Interviewer: One histidine stands out in this patch of target surface, the only one there, sitting in a loop among valines, isoleucines, a phenylalanine and several charged residues. The target is a beta/gamma crystallin domain-containing protein from Streptomyces, and the binder is a 94-residue minibinder. Here are the two starting sequences.

Target: MARRLTRPAEDRRAFVIDHVECRGGENFLKIWSHSDGRDSVDCYANRGRTDFGGWWVDRISTGNNDLIYYDENGDSVKIERWHDITFPNRPPKVTAIEIL

Starting binder: QATERVRVPAGEEREVRVGGRRFRLRRLPPGAARDAEVRVRRLSDGTFRFEVRFRTPDGPLTIERQTRSGFIDFEALSRRSSDFTATFRAEPVR

Co-folded model of the target and the binder:
Amino acid sequence: MARRLTRPAEDRRAFVIDHVECRGGENFLKIWSHSDGRDSVDCYANRGRTDFGGWWVDRISTGNNDLIYYDENGDSVKIERWHDITFPNRPPKVTAIEIL
Amino acid sequence: QATERVRVPAGEEREVRVGGRRFRLRRLPPGAARDAEVRVRRLSDGTFRFEVRFRTPDGPLTIERQTRSGFIDFEALSRRSSDFTATFRAEPVR
């Protein structure tokens, strides 16, 4: 289906989160994750949503952002801003994230 | 009863029975100043939903998890207080 130029009341769920460099980033949402023996640290800013690719998350620092993440079991998990959460034994496999 | 609500003081544990299953809920060791308020509900698909709420120096924190096994394990650190940690674990018991 082609999108019309006159769909101005855009789907408010269409905002894509900004994936940013982590330098200086205590205000950023910061996520430590791993998959297949690889580690990744990713930083995000501004309201929006993105697929996360099903990586196992070891730590989340929300910075100045209210986060919802979605895991492989279909659960949503809300973590308010200015929290630092670790998952020492059972990291969630995160399929999507959203800054509110 | 399919839903139970319990307060778990820092450094303490509680047992709850929900939907025919028992769970041990723990606030692990000193370093956390705040109680956990926990709600556990059995869902129709046989899984359990845990809502764990803390008051932290950084504001309210709610963690919800749906699990079949009943295992939960996390640690929350405060960015505003170097001595504050909030840990929570849940595990099934016989």

What does the binder put against that histidine?

Designer: Leucine, mainly. The histidine is the target's H83, and the binder's L61, on its sixth strand, rests against it and the target's I85. The backbone of the binder's T62 hydrogen-bonds to the target's E80. On the binder's seventh strand, F74 covers the target's F87 and A76 sits against I85. Every structure and every binding effect we discuss comes from computation, not from a laboratory measurement.

Interviewer: Start with that leucine, then. The first candidate is L61S. What is at stake?

Designer: L61 gives the site a greasy side chain against H83 and I85, and serine is small and polar. The candidate is predicted to bind more weakly than the starting design, which remains the running best. S61 does hydrogen-bond to H83 and still touches it, but I85 is lost. Elsewhere the binder's F74 reaches I85, while E75 and L77 pick up T86. The likely reason for the drop is that one polar contact doesn't repay the lost hydrophobic surface.

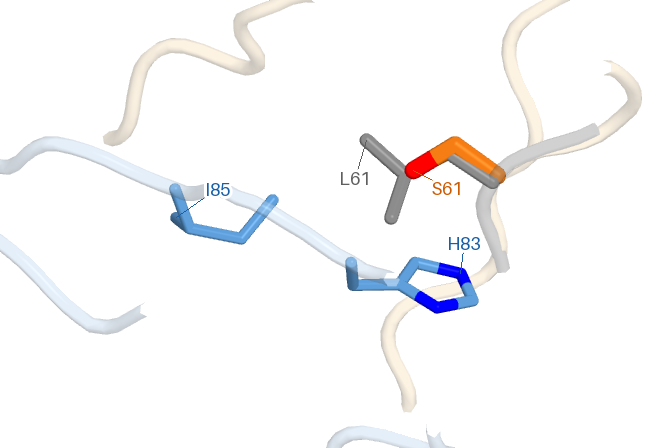
Close-up of L61S, with the old side chain in gray, the new one in orange and the target's H83 and I85 in blue, the old binder laid onto the new pose. Each close-up shows one of several predicted models, with close polar atoms joined by dashes; a bond that most other predictions lack is treated as absent in the text.

Interviewer: Next is F48Y, on the fifth strand. What does F48 touch?

Designer: Nothing on the target that lasts. The edit adds a hydroxyl to an aromatic ring away from the interface. The predicted effect is positive, so F48Y is carried forward into the running best. Y48 makes no lasting contact with the target either, so the contacts don't explain the gain.

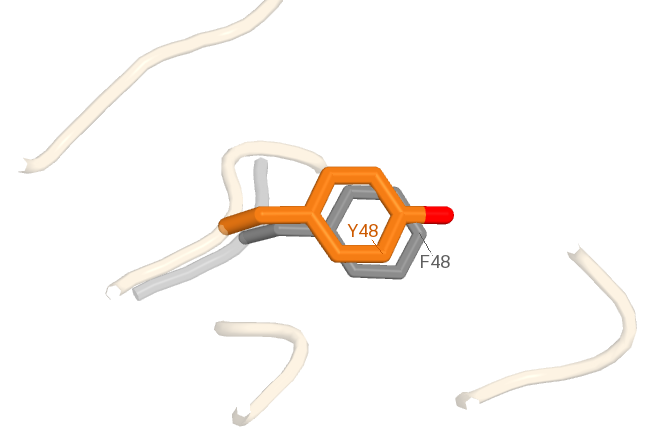
Close-up of F48Y, the old binder laid onto the new pose, with no target residue close enough to be drawn.

Interviewer: Now L61S is tried on the running best, which carries Y48. Is the leucine's role the same there?

Designer: Nearly. L61 still lies against the target's H83, though its contact with I85 is no longer seen. The calculation strongly disfavors the edit, and L61 stays. With S61 the model can't settle on a placement for the binder, so there are no new contacts to trust. The result fits the idea that this spot needs a hydrophobic side chain.

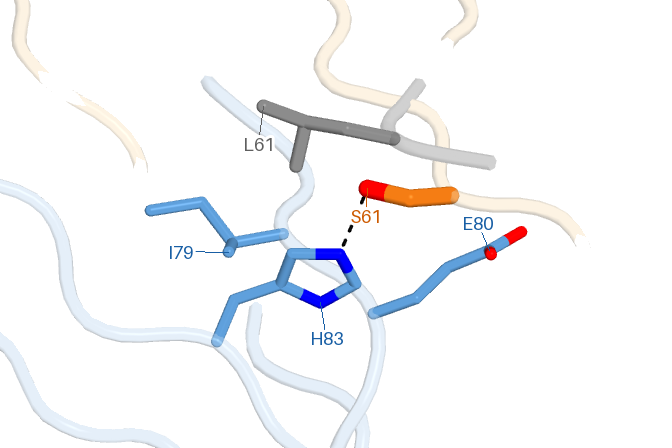
Close-up of L61S on the design carrying Y48, with the target's I79, E80 and H83.

Interviewer: The next candidate is S78R, near the end of the seventh strand. What does the serine do?

Designer: Very little: S78 only grazes the target's D84 and I85. Arginine brings length and a positive charge close to an aspartate, which could look attractive. Even so, predicted affinity is lower, and the edit is dropped. R78 brushes H83, D84 and I85 without forming a salt bridge to D84. Perhaps a charged side chain beside I85 costs more than such loose contacts return.

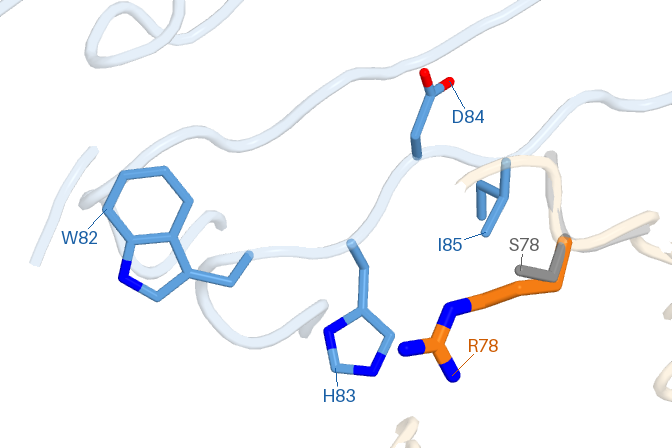
Close-up of S78R, with the target's W82, H83, D84 and I85.

Interviewer: R65M takes a charge away instead. What does R65 hold?

Designer: R65, in the middle of the sixth strand, forms a salt bridge with the target's D75 and lies along V77. Methionine can't make the salt bridge. The edit is predicted to boost binding by a large margin, and M65 joins the running best. It keeps the contact with V77, while the binder's I63 now meets I79 and T67 meets D75. A plausible reason is that an uncharged, flexible side chain suits V77 better than arginine does.

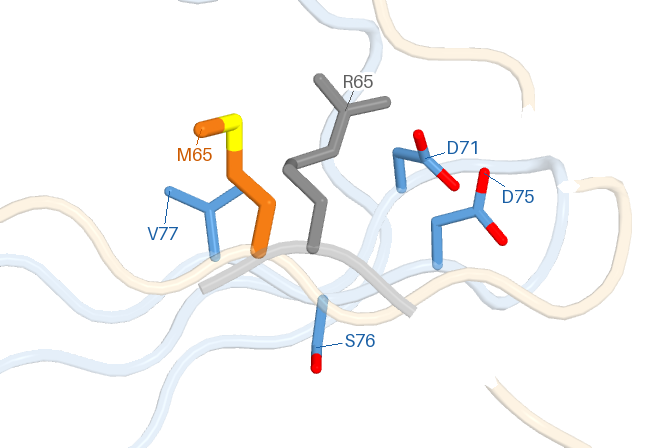
Close-up of R65M, with the target's D71, D75, S76 and V77.

Interviewer: T67F is two positions along the same strand. What would be given up?

Designer: T67 hydrogen-bonds to the target's D75 and rests against it. Phenylalanine offers a large ring but no side-chain hydrogen bond. The candidate is predicted to bind far more weakly, so T67 stays. F67 still leans on D75, but the hydrogen bond is gone and the whole pose moves. The binder's D73 loses its salt bridge with R90, and E75 swaps a hydrogen bond to N89 for a backbone pairing with T86. A greasy ring facing an acid is a likely cause, though the shifted pose blurs the picture.

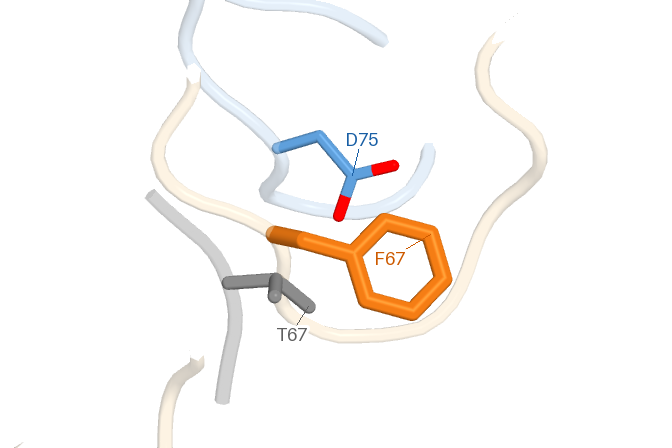
Close-up of T67F, with the target's D75.

Interviewer: What about E64Q, which keeps the shape and removes the charge?

Designer: E64, also on the sixth strand, meets the target through its backbone, which hydrogen-bonds with the backbone of K78. The calculation disfavors the edit heavily, and E64 is kept. The model finds no placement it can stand behind for Q64. Glutamine has the same kind of backbone, so the recorded contact doesn't explain so large a loss.

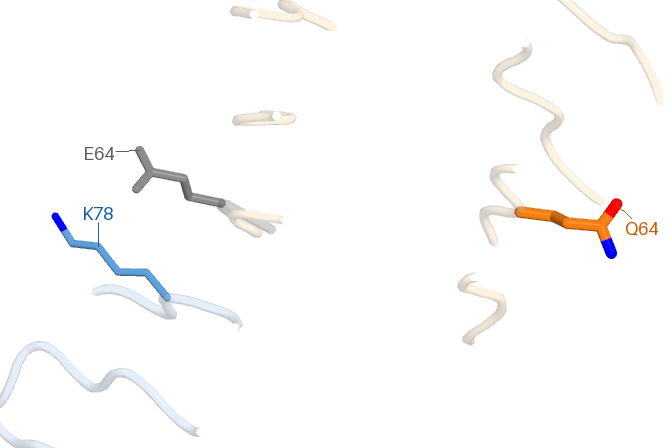
Close-up of E64Q, the variant laid onto the earlier design's pose, with the target's K78.

Interviewer: R79I is in the loop after the seventh strand. Is that arginine well placed?

Designer: It has mixed company. R79 sits against the target's R59, a like charge, and against D84, an opposite one, and its backbone pairs with D84's. Swapping in isoleucine is predicted to diminish binding, and the running best is unchanged. I79 holds no lasting contact. Both the helpful neighbor and the unhelpful one are lost, so the contacts leave the cause open.

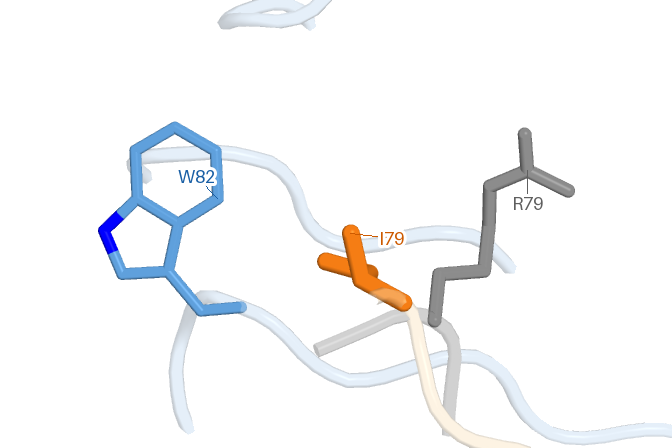
Close-up of R79I, the old binder laid onto the new pose, with the target's W82.

Interviewer: Then F74S. What does F74 cover?

Designer: The target's F87, ring against ring, from the seventh strand. Serine would leave little there. Predicted affinity is far lower, so F74 remains. With S74 the binder no longer has a dependable modelled position. The likely reason is the loss of a large hydrophobic ring from an aromatic spot.

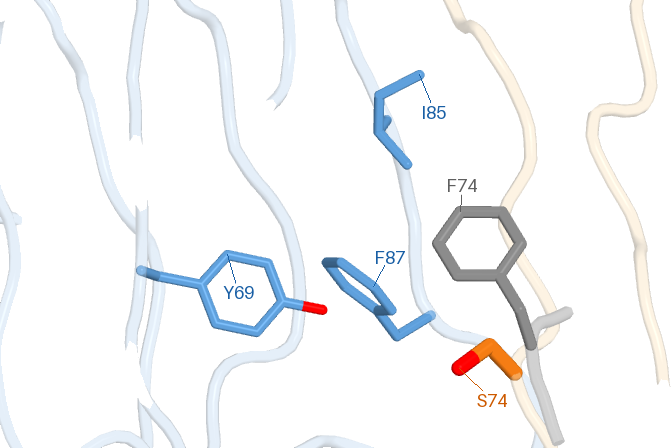
Close-up of F74S, with the target's Y69, I85 and F87.

Interviewer: D73W is next door. What does the aspartate do?

Designer: D73 forms a salt bridge with the target's R90 and rests against it. Tryptophan trades that charge for a broad aromatic surface. The calculation sees practically no difference, and the edit isn't carried forward. W73 still lies against R90, so its surface may make up for the lost charge pairing.

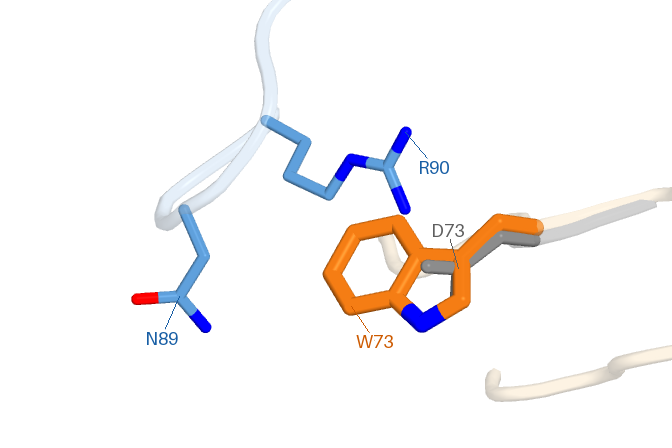
Close-up of D73W, with the target's N89 and R90.

Interviewer: Back in the loop, R79P. Proline is stiff and has no backbone N-H to offer. What happens?

Designer: The arginine's contacts are as before: R59 and D84, plus the backbone pairing with D84. This time predicted binding is about level with the running best, which keeps R79. P79 touches nothing lastingly, and the pose shifts. The binder's R49 gains a salt bridge with E80 but comes near K78, a like charge. I63 moves from I79 to H83, L61 leaves H83, and E64 loses its backbone pairing with K78. Gains and losses may roughly cancel. Isoleucine lost the same contacts at 79 and did worse, so those contacts alone don't decide the outcome.

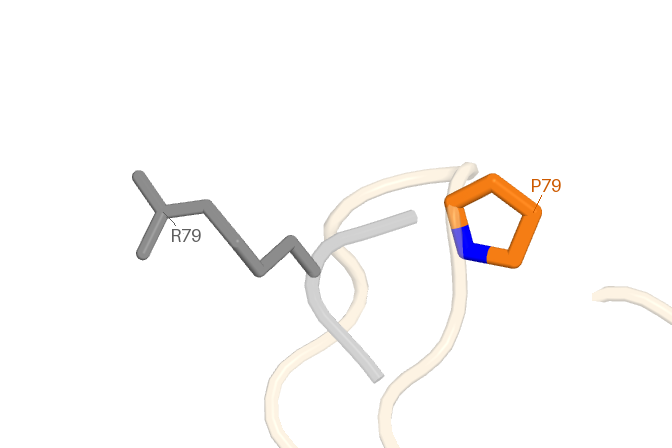
Close-up of R79P, the old binder laid onto the new pose, with no target residue close enough to be drawn.

Interviewer: S78Y returns to position 78 with an aromatic side chain. What is there to gain?

Designer: S78 still only skims D84 and I85, so there is room to do more. The candidate is predicted to bind more tightly, and Y78 enters the running best. Y78 settles against the target's H83 and I85. Some contacts weaken in exchange: I63 leaves I79, D73 leaves R90, and F74's hold on F87 loosens. An aromatic ring probably suits a histidine beside an isoleucine better than serine's small side chain or arginine's charged one.

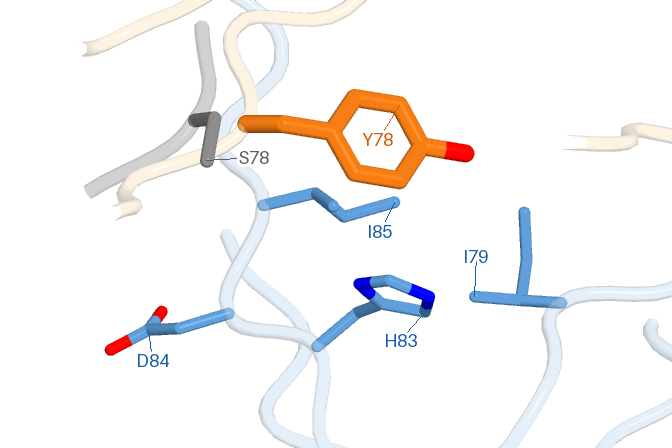
Close-up of S78Y, with the target's I79, H83, D84 and I85.

Interviewer: With Y78 in place, F74I asks whether any greasy side chain will do at 74. What does F74 touch now?

Designer: It lightly meets the target's Y69, V77 and F87. Isoleucine is also hydrophobic, but it has no ring. The predicted effect is strongly negative, and F74 stays. I74 only skims F87, and Y78 loses I85. Hydrophobic character alone seems not to be enough here; the aromatic ring appears to matter.

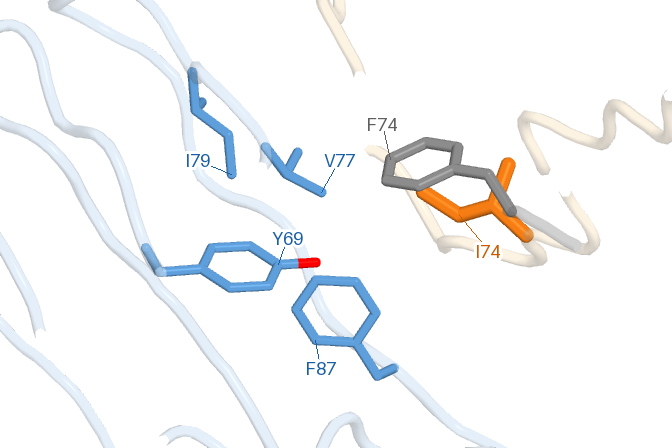
Close-up of F74I, with the target's Y69, V77, I79 and F87.

Interviewer: And F74V, which is smaller still?

Designer: The starting contacts are the same light ones, to Y69, V77 and F87. Valine is predicted to bind much more weakly than the running best, which doesn't change. V74 keeps no lasting contact, and Y78 again loses I85. The binder's D73 regains R90, and R80's side chain hydrogen-bonds to the backbone of W82, but neither rescues the design. Valine probably falls short for the same reason as isoleucine: no ring.

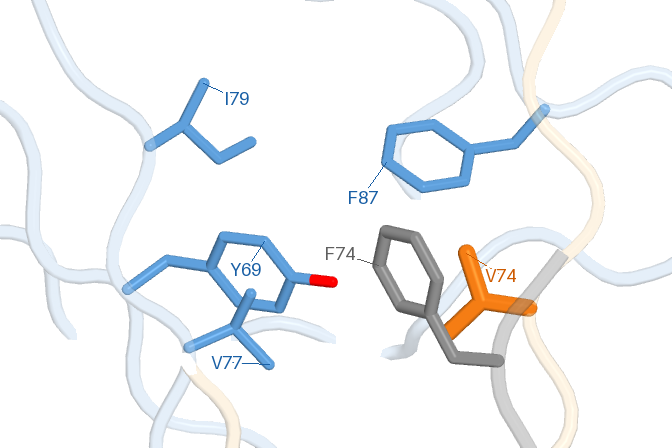
Close-up of F74V, with the target's Y69, V77, I79 and F87.

Interviewer: E75R reverses a charge on the same strand. What does E75 contribute?

Designer: E75 hydrogen-bonds to the target's N89 and sits against P88. With arginine there, predicted affinity falls steeply, so E75 is retained. R75 only brushes F87, and both earlier contacts are gone. The lost hydrogen bond to N89 is a likely part of the cost.

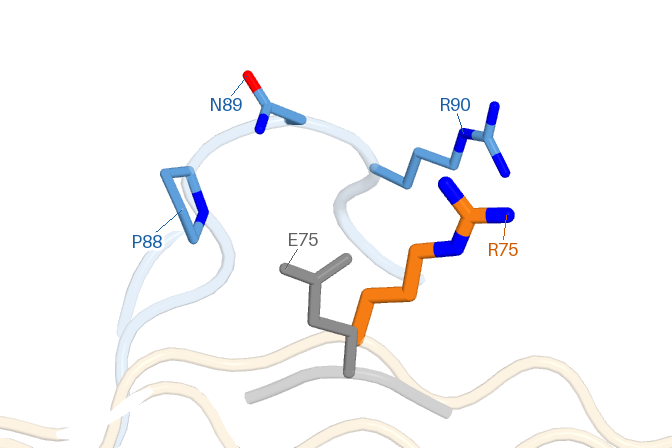
Close-up of E75R, with the target's P88, N89 and R90.

Interviewer: F74A trims the ring down to a single methyl group. What does that do?

Designer: It removes nearly everything F74 offers to Y69, V77 and F87. The calculation disfavors it by a wide margin, and the phenylalanine stays. The model can't place the A74 variant reliably. Alanine fits the pattern of serine, valine and isoleucine, none of which brings an aromatic ring.

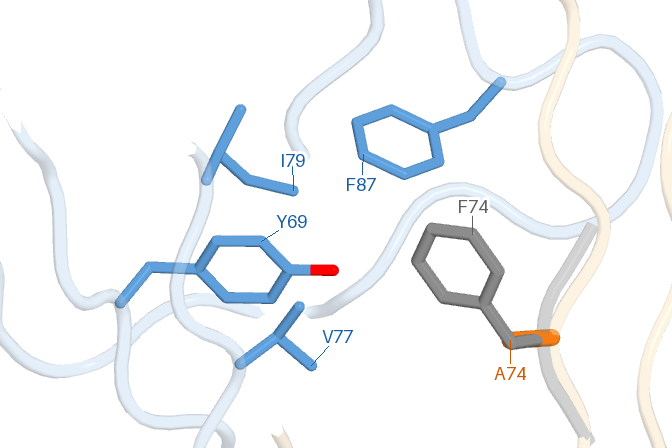
Close-up of F74A, the variant laid onto the earlier design's pose, with the target's Y69, V77, I79 and F87.

Interviewer: F71Y adds a hydroxyl in the loop between the two strands. Does F71 reach the target?

Designer: Only just, with a glancing touch on D75. The edit leaves predicted binding essentially where it was, and it isn't adopted. Y71 grazes D75 in the same way, so the hydroxyl seems to add no firm contact.

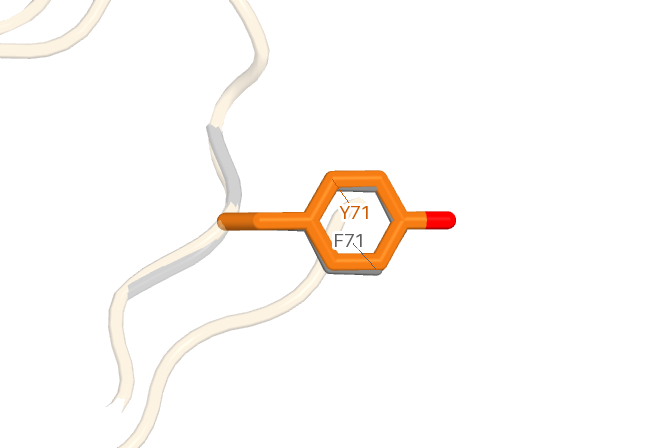
Close-up of F71Y, with no target residue close enough to be drawn.

Interviewer: Which design stands at the end?

Designer: The one with F48Y, R65M and S78Y together. It is predicted to bind far more tightly than the starting design, and its interface is modelled with confidence.

Final binder: QATERVRVPAGEEREVRVGGRRFRLRRLPPGAARDAEVRVRRLSDGTYRFEVRFRTPDGPLTIEMQTRSGFIDFEALYRRSSDFTATFRAEPVR

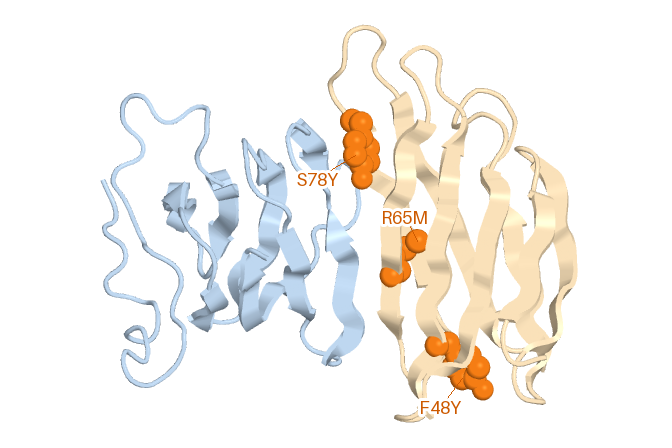
The whole final complex, with the target in pale blue, the binder in pale orange and the side chains that differ from the start as orange spheres.

Interviewer: So what does this target want from a binder?

Designer: The predictions favor two binder strands, the sixth and seventh, lying along the site. Backbone hydrogen bonds help hold them there: E64 with the target's K78, Q66 with S76, R68 with D75, L77 with T86 and R79 with D84.

Between those anchors, side chains should match their neighbors. Position 74 needs an aromatic ring near Y69, V77 and F87; serine, alanine, valine and isoleucine all fall far short of phenylalanine. Position 61 wants leucine against H83, since serine loses in both backgrounds. Position 78 favors tyrosine against H83 and I85, over serine and especially over arginine. At 65, methionine along V77 beats arginine, even at the price of a salt bridge.

The polar spots want polar partners. T67 suits D75, though the shifted pose clouds the phenylalanine result. E75 suits N89 and P88, and arginine is a poor replacement. E64 is also best left alone, for reasons the contacts don't show.

Other positions are more forgiving. Tryptophan at 73 and tyrosine at 71 change little, while 79 tolerates proline better than isoleucine. F48Y helps without touching the target, and that remains unexplained. The things to avoid are shrinking the hydrophobic side chains at 61 and 74, putting arginine at 75 or 78, and assuming that a new polar contact will pay for lost hydrophobic surface.